Computed substitutions in a minibinder against a universal stress protein

The target is a universal stress protein from Bacteroidota, and the sequence shown may be one domain of it.

Target sequence: MKKVLIALDYDPPAQKIAETGYALAKDLQAEVVLLHVVAEAFYYTSSNYSPIMGYEGFNNLDIVAMANVGELRNAAGDYLNKTKQHLNDSSIQTIVKEGDFAGGILEAAKEVNADVIVMGSHGRHGLDKVLLGSVAEQVLHKSEIPMFIIPTKKMDK

The binder is a small designed protein, and its starting sequence is the first parent sequence.

Starting binder sequence: MIAESVEEAEKEIKKILKEFDDLSEIQKEILKVLFSILKKVKNAMFYFPFKINGKEYEILIKVKN

Nothing here was measured in a laboratory: the structures are computed, and each effect was called from a structure prediction model's own rating of the interface.

The first step makes the substitution F48W in the binder. Phe48 sits in a loop just after the binder's second strand, where its ring packs against the target's Pro146. The variant is a poorer predicted binder than the parent sequence, which stays as it was. Trp48 still rests on Pro146, but the binder's Ile30 loses its own contact with that proline and Met45 loses its packing on the target's Ile149. The larger indole may crowd its neighbors.

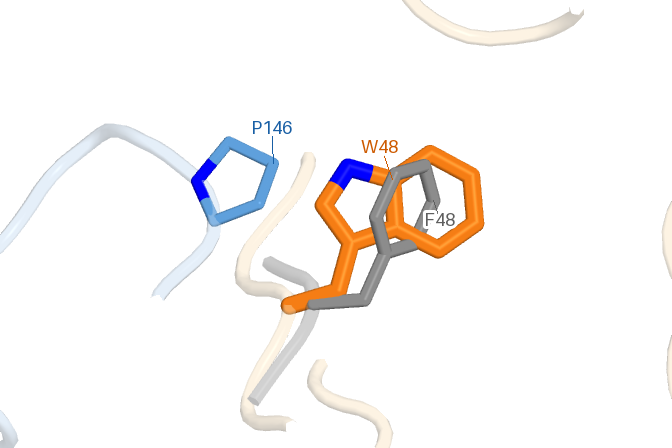
Close-up of F48W beside the target's Pro146, with the old side chain in gray, the new one in orange and the target in blue. Dashes in these pictures mark polar contacts in a single prediction; the description keeps to bonds found in a majority of the models.

Step two changes the residue next door, with Y47W. Tyr47 lies in the second strand, packs on the target's Leu140 and Met147, and pairs backbone to backbone with Met147 through a hydrogen bond. With tryptophan here, the design is predicted to bind much worse, and it is not carried forward. The model finds no placement it trusts, so there are no new contacts to read. Tryptophan's greater bulk may not fit the space tyrosine fills.

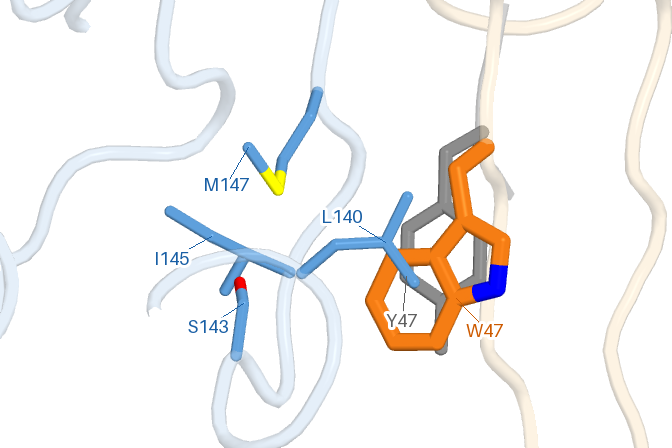
Close-up of Y47W with the target's Leu140, Ser143, Ile145 and Met147.

Step three goes back to position 48 with F48L, replacing the ring that lies on the target's Pro146 with a smaller, branched side chain. The calculation strongly disfavors it, and the parent sequence is kept. No reliable pose comes out, so the loss can't be traced to a particular contact. Leucine is greasy too, which suggests that the flat aromatic face matters here as well as the hydrophobicity.

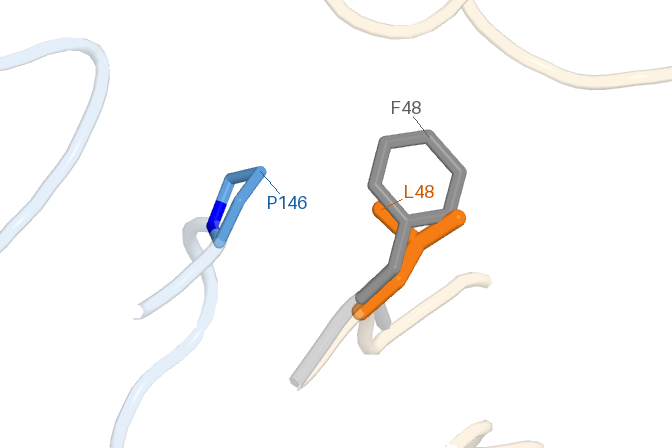
Close-up of F48L beside the target's Pro146.

Step four tests L60E. Leu60 is in the binder's fifth strand, at the edge of the interface, and makes only a slight contact with the target's Leu140. The variant is a poorer predicted binder, so Leu60 remains. Glu60 has no lasting contact with the target. A likely reason is that a charged side chain gains nothing beside a nonpolar leucine.

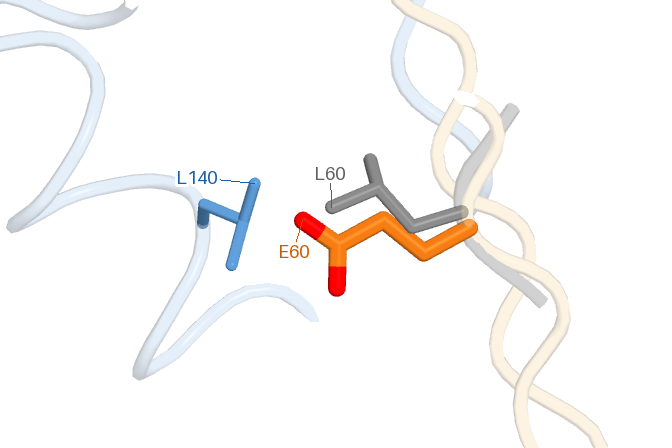
Close-up of L60E near the target's Leu140.

Step five is V33Y. Val33 is on the binder's second helix, against the target's Asp27 and Leu28. Tyrosine at this position is predicted to bind worse, and the parent sequence still stands. Tyr33 keeps both of those contacts, and the binder's Phe46 picks up packing on the target's Phe148, but Leu34 and Leu38 both lose theirs on that same phenylalanine. The added size may push the helix out of its best fit.

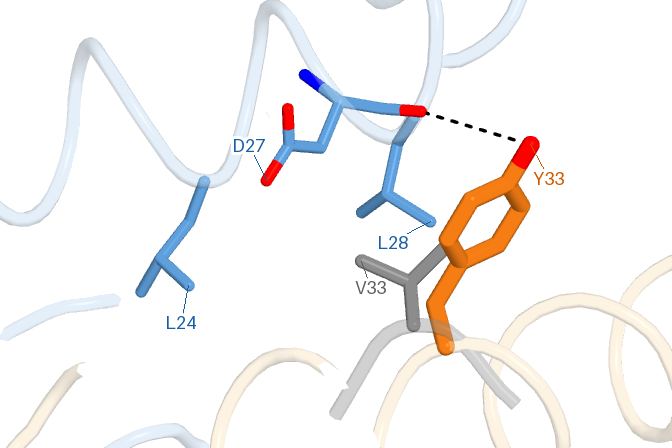
Close-up of V33Y with the target's Leu24, Asp27 and Leu28.

In step six the substitution is I26S, near the start of the same helix. Ile26 has no steady contact with the target. The variant is a much better predicted binder, and it becomes the new parent sequence. Ser26 itself does little more than graze the target's Lys2. Nearby, Glu29 gains packing on Leu28 and Ile30 gains Lys2 while giving up Val116; farther off, Phe46 now packs on Phe148. These shifts don't fully explain so large a gain. One possibility is that a polar side chain is simply more at ease than a greasy one where no target surface covers it.

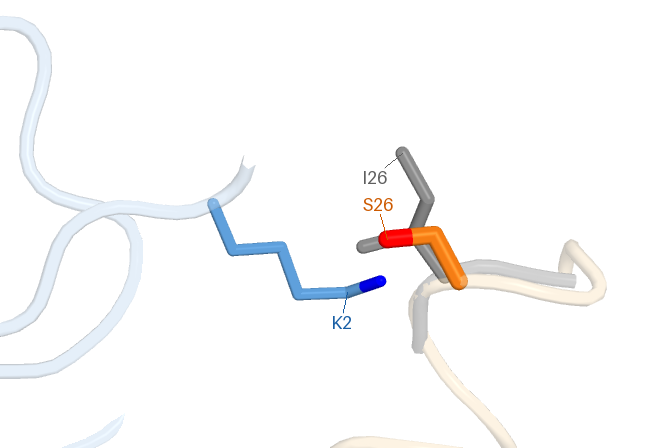
Close-up of I26S near the target's Lys2.

Step seven, built on the I26S sequence, is M45I. Met45 is in the second strand, where its side chain packs on the target's Leu131, Leu132 and Ile149 and its backbone hydrogen-bonds to the backbone of Ile149. The design is predicted to bind much worse, so methionine is retained. Ile45 keeps the backbone bond and the packing on Leu131 and Ile149 but loses Leu132. Elsewhere a new salt bridge from the binder's Lys40 to the target's Asp27 does not make up the difference. Isoleucine is less flexible than methionine and may fill this greasy pocket less well.

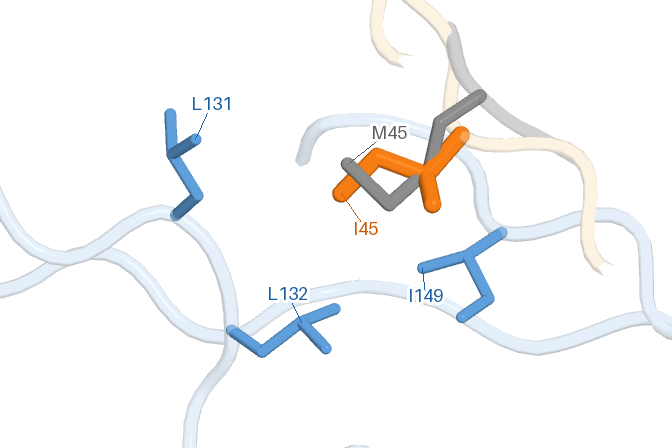
Close-up of M45I with the target's Leu131, Leu132 and Ile149.

Step eight makes F48L once more, this time with Ser26 in place. Phe48 still packs on the target's Pro146 in this parent sequence. The calculation rates the variant far below its parent, and Phe48 stays. As before, the model commits to no pose, so the change at position 26 does not make leucine acceptable here. The result again fits a need for an aromatic ring against the proline.

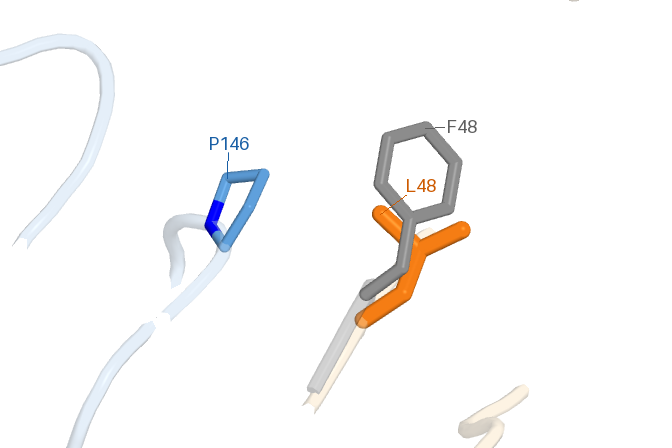
Close-up of F48L beside the target's Pro146, in the sequence carrying I26S.

Step nine is N43S. Asn43 belongs to the loop leading into the second strand and packs on the target's Pro151. Serine makes a much poorer predicted binder, and the parent sequence does not change. Ser43 only grazes Pro151, and on the helix Glu29 trades its packing on Leu28 for packing on Lys2. The shorter side chain probably can't cover the proline as asparagine does.

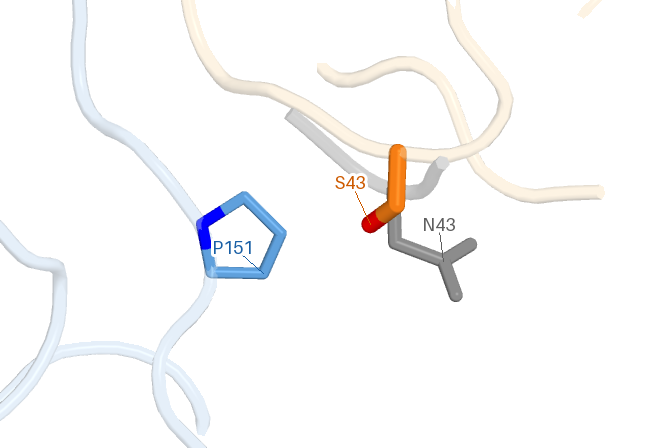
Close-up of N43S near the target's Pro151.

Step ten places a proline within the second helix, I30P. Ile30 packs on the target's Lys2, Leu28 and Pro146. This variant is strongly disfavored by the calculation and is dropped. No trustworthy pose results. Proline can't make the usual backbone hydrogen bond within a helix, so it probably disturbs the very element that carries much of the interface, besides removing isoleucine's greasy surface.

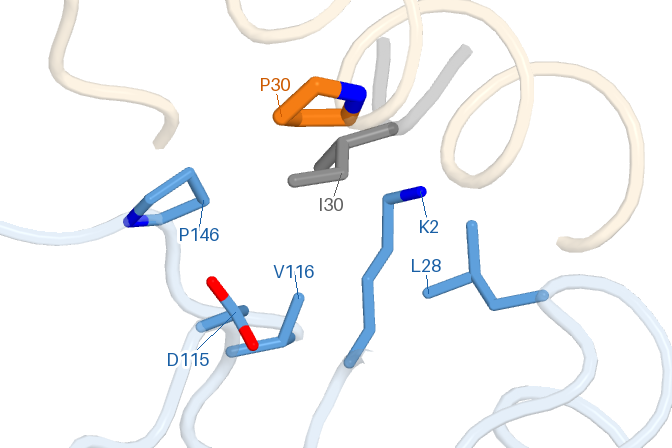
Close-up of I30P laid onto the earlier design's pose, with the target's Lys2, Leu28, Asp115, Val116 and Pro146.

Step eleven is M45Y, which puts a ring where methionine packs on the target's Leu131, Leu132 and Ile149. It is predicted to bind much worse, and Met45 is kept. Tyr45 holds on to Leu131, Ile149 and the backbone hydrogen bond, and reaches Ser121 and Pro151, but it gives up Leu132. Meanwhile Phe46 lets go of Phe148, and Pro49 of Pro146. The bulkier, more polar side chain may displace the residues around it.

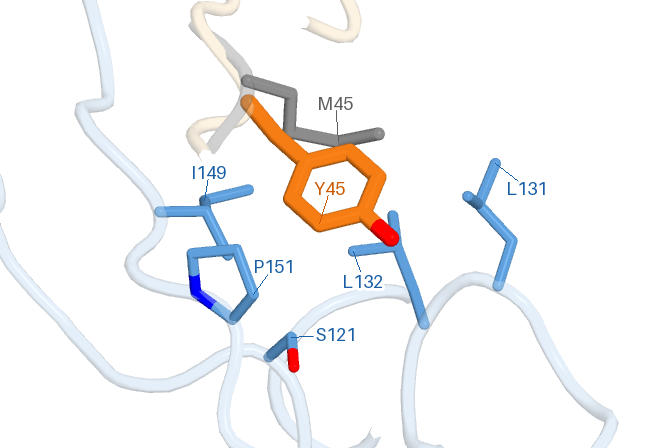
Close-up of M45Y with the target's Ser121, Leu131, Leu132, Ile149 and Pro151.

Step twelve is E29Q. On the second helix, Glu29 forms a salt bridge with the target's Lys2 and packs on Leu28. The computed binding is essentially unchanged, and the parent sequence remains. Gln29 keeps the packing and replaces the salt bridge with a hydrogen bond to Lys2. The negative charge, then, seems not to be essential as long as a polar partner for the lysine remains.

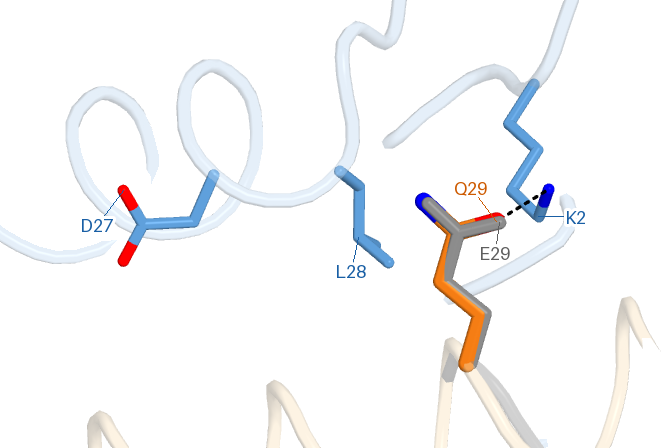
Close-up of E29Q with the target's Lys2, Asp27 and Leu28.

Step thirteen is Y47Q, at the strand position that packs on the target's Leu140 and Met147. Glutamine here gives a poorer predicted binder, and tyrosine is kept. Gln47 still packs on Leu140 and its backbone still pairs with Met147, but its side chain no longer packs on that methionine, and Met45 loses Leu131. A polar, nonaromatic side chain probably offers these greasy residues less.

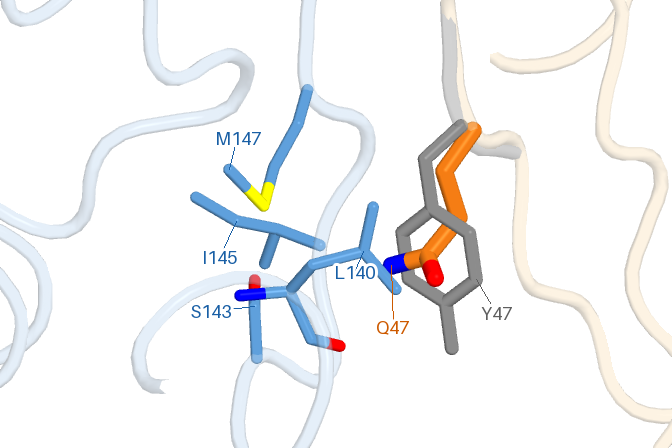
Close-up of Y47Q with the target's Leu140, Ser143, Ile145 and Met147.

Step fourteen is I59P, in the loop just before the fifth strand, where Ile59 has no steady contact with the target. The design is a better predicted binder, and I26S/I59P becomes the parent sequence. Pro59 doesn't touch the target either; the one gain is Ile30 packing on Val116. The contacts hardly account for the improvement, though proline's rigidity may help to steady the loop.

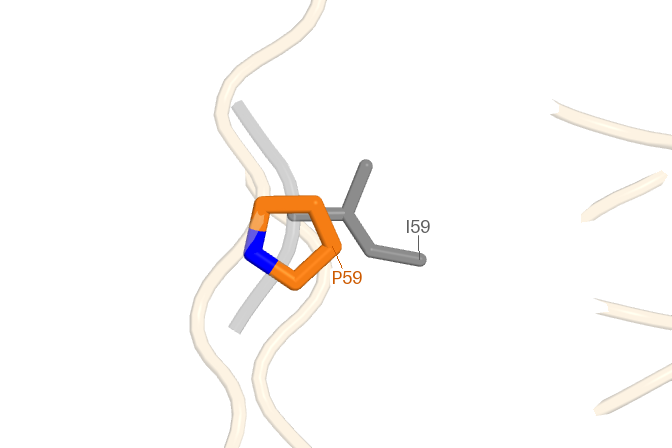
Close-up of I59P, where no target residue is close enough to be drawn.

Step fifteen tries M45I in this new background, where Met45 still packs on the target's Leu131, Leu132 and Ile149. The variant is predicted to bind much worse, and the parent sequence holds. This time Ile45 keeps all of those contacts and the backbone hydrogen bond, so its own contacts don't explain the drop. Leu38 loses Phe148 and Pro49 loses Pro146, which may mean that isoleucine's stiffer shape disturbs its surroundings.

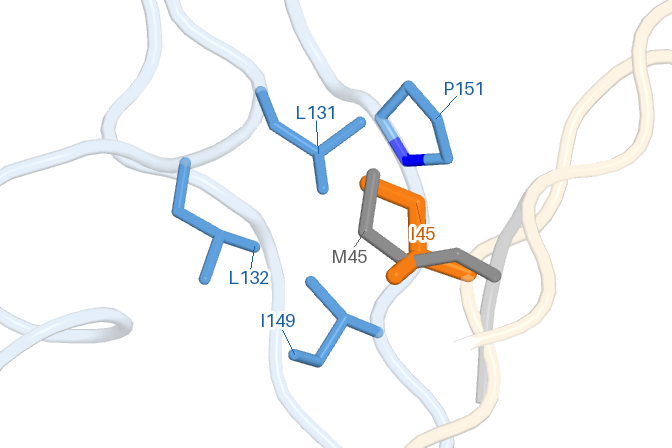
Close-up of M45I in the I26S/I59P sequence, with the target's Leu131, Leu132, Ile149 and Pro151.

Step sixteen is I37M. Ile37 points from the second helix onto the target's Leu24 and Phe148. The calculation sees no real difference, so isoleucine stays. Met37 packs on the same two residues; Val41 gains Phe148 while Leu38 loses it, and Lys40 forms a salt bridge with Asp27. One greasy side chain of similar size seems to serve as well as another here.

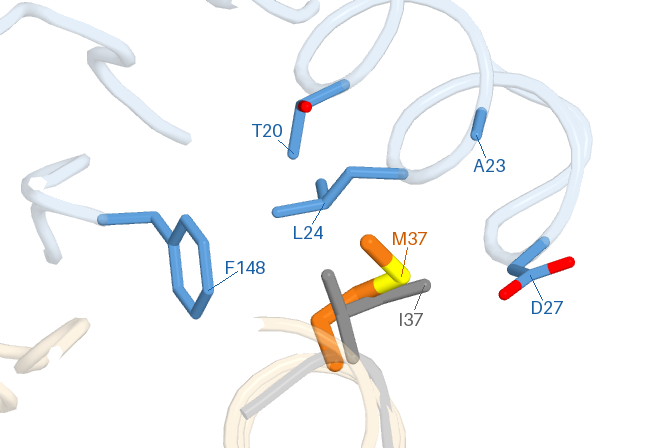
Close-up of I37M with the target's Thr20, Ala23, Leu24, Asp27 and Phe148.

Step seventeen revisits N43S, now alongside Pro59, with Asn43 packing on the target's Pro151 as before. It is a far poorer predicted binder and is not adopted. The side chain of Ser43 now hydrogen-bonds to the backbone of Asp156, but the packing on Pro151 is gone, and Phe46 and Pro49 lose contacts as well. The new polar contact does not seem to replace the lost cover on the proline.

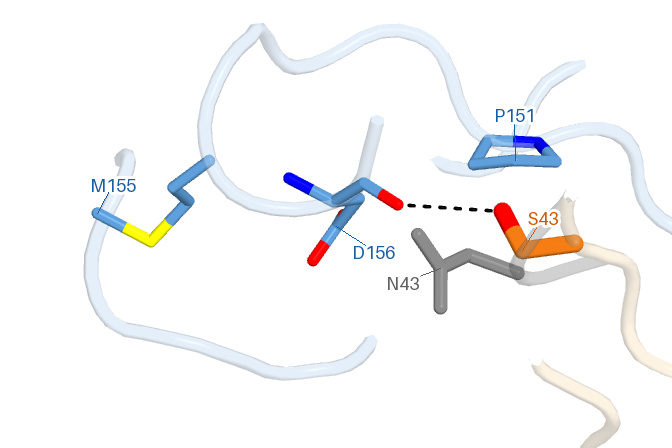
Close-up of N43S in the I26S/I59P sequence, with the target's Pro151, Met155 and Asp156.

Step eighteen is K40R, near the end of the second helix, where Lys40 only brushes the target's Asp27. Despite the matching charge, arginine is strongly disfavored by the calculation, and lysine remains. Arg40 does form a salt bridge with Asp27, yet Leu38 loses Phe148 and Pro49 loses Pro146. The contact at position 40 can't explain the drop; the larger arginine may cost more in fit than its salt bridge returns.

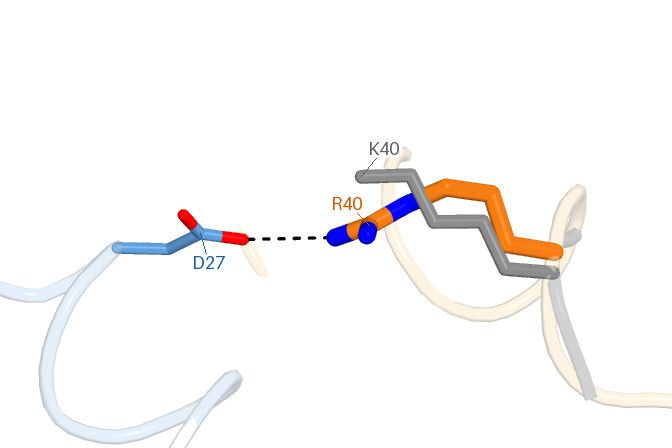
Close-up of K40R with the target's Asp27.

Step nineteen is V33A, trimming the side chain that packs on the target's Asp27 and Leu28. Predicted binding stays about level, and valine is kept. Ala33 still packs on Leu28 but no longer on Asp27, while Leu34 gains Leu24 and Ile37 gains Ala23. Those neighboring contacts may offset the smaller side chain.

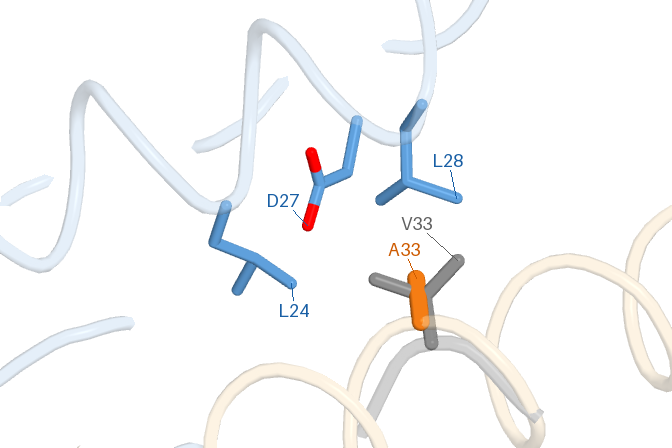
Close-up of V33A with the target's Leu24, Asp27 and Leu28.

The best design overall is therefore I26S/I59P, a much better predicted binder than the starting sequence.

Final binder sequence: MIAESVEEAEKEIKKILKEFDDLSESQKEILKVLFSILKKVKNAMFYFPFKINGKEYEPLIKVKN

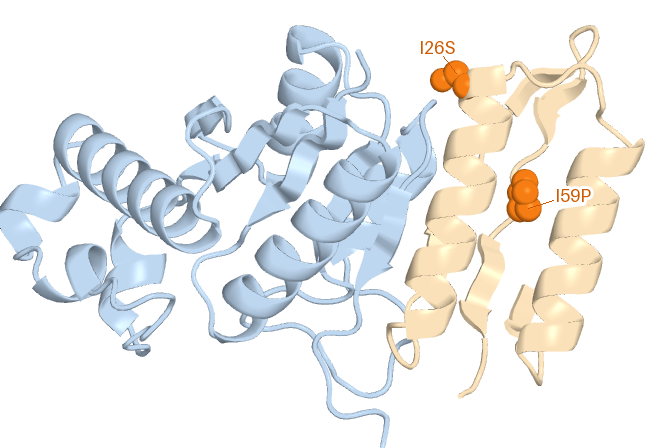
The whole final complex, with the target in pale blue, the binder in pale orange and the side chains that differ from the start as orange spheres.

For this target, the predictions favor a binder with a greasy helix face and a well-fitted strand and loop beside it. On the helix, Ile30, Leu34, Ile37 and Leu38 cover the target's Leu24, Leu28, Val116, Pro146 and Phe148. Position 37 accepts isoleucine or methionine; Leu34 and Leu38 were never varied, so their importance is inferred from contacts alone. Position 33 tolerates valine or alanine but not tyrosine, and position 29 needs only a polar partner for Lys2, charged or not.

The strand and its flanking loops are less forgiving. Met45 suits the pocket of Leu131, Leu132 and Ile149 better than isoleucine or tyrosine. Tyr47 suits Leu140 and Met147 better than tryptophan or glutamine. Phe48 is the best ring tried against Pro146, with tryptophan poorer and leucine much poorer. Asn43 should keep its cover on Pro151, and a greasy Leu60 is preferred to glutamate near Leu140.

The predictions advise against proline within the helix, extra bulk at positions 33, 47 and 48, and trading lysine for arginine at position 40 to gain a salt bridge with Asp27. They also show that residues with little or no target contact can matter: serine at 26 and proline at 59 each improved the prediction, for reasons the contacts leave largely open.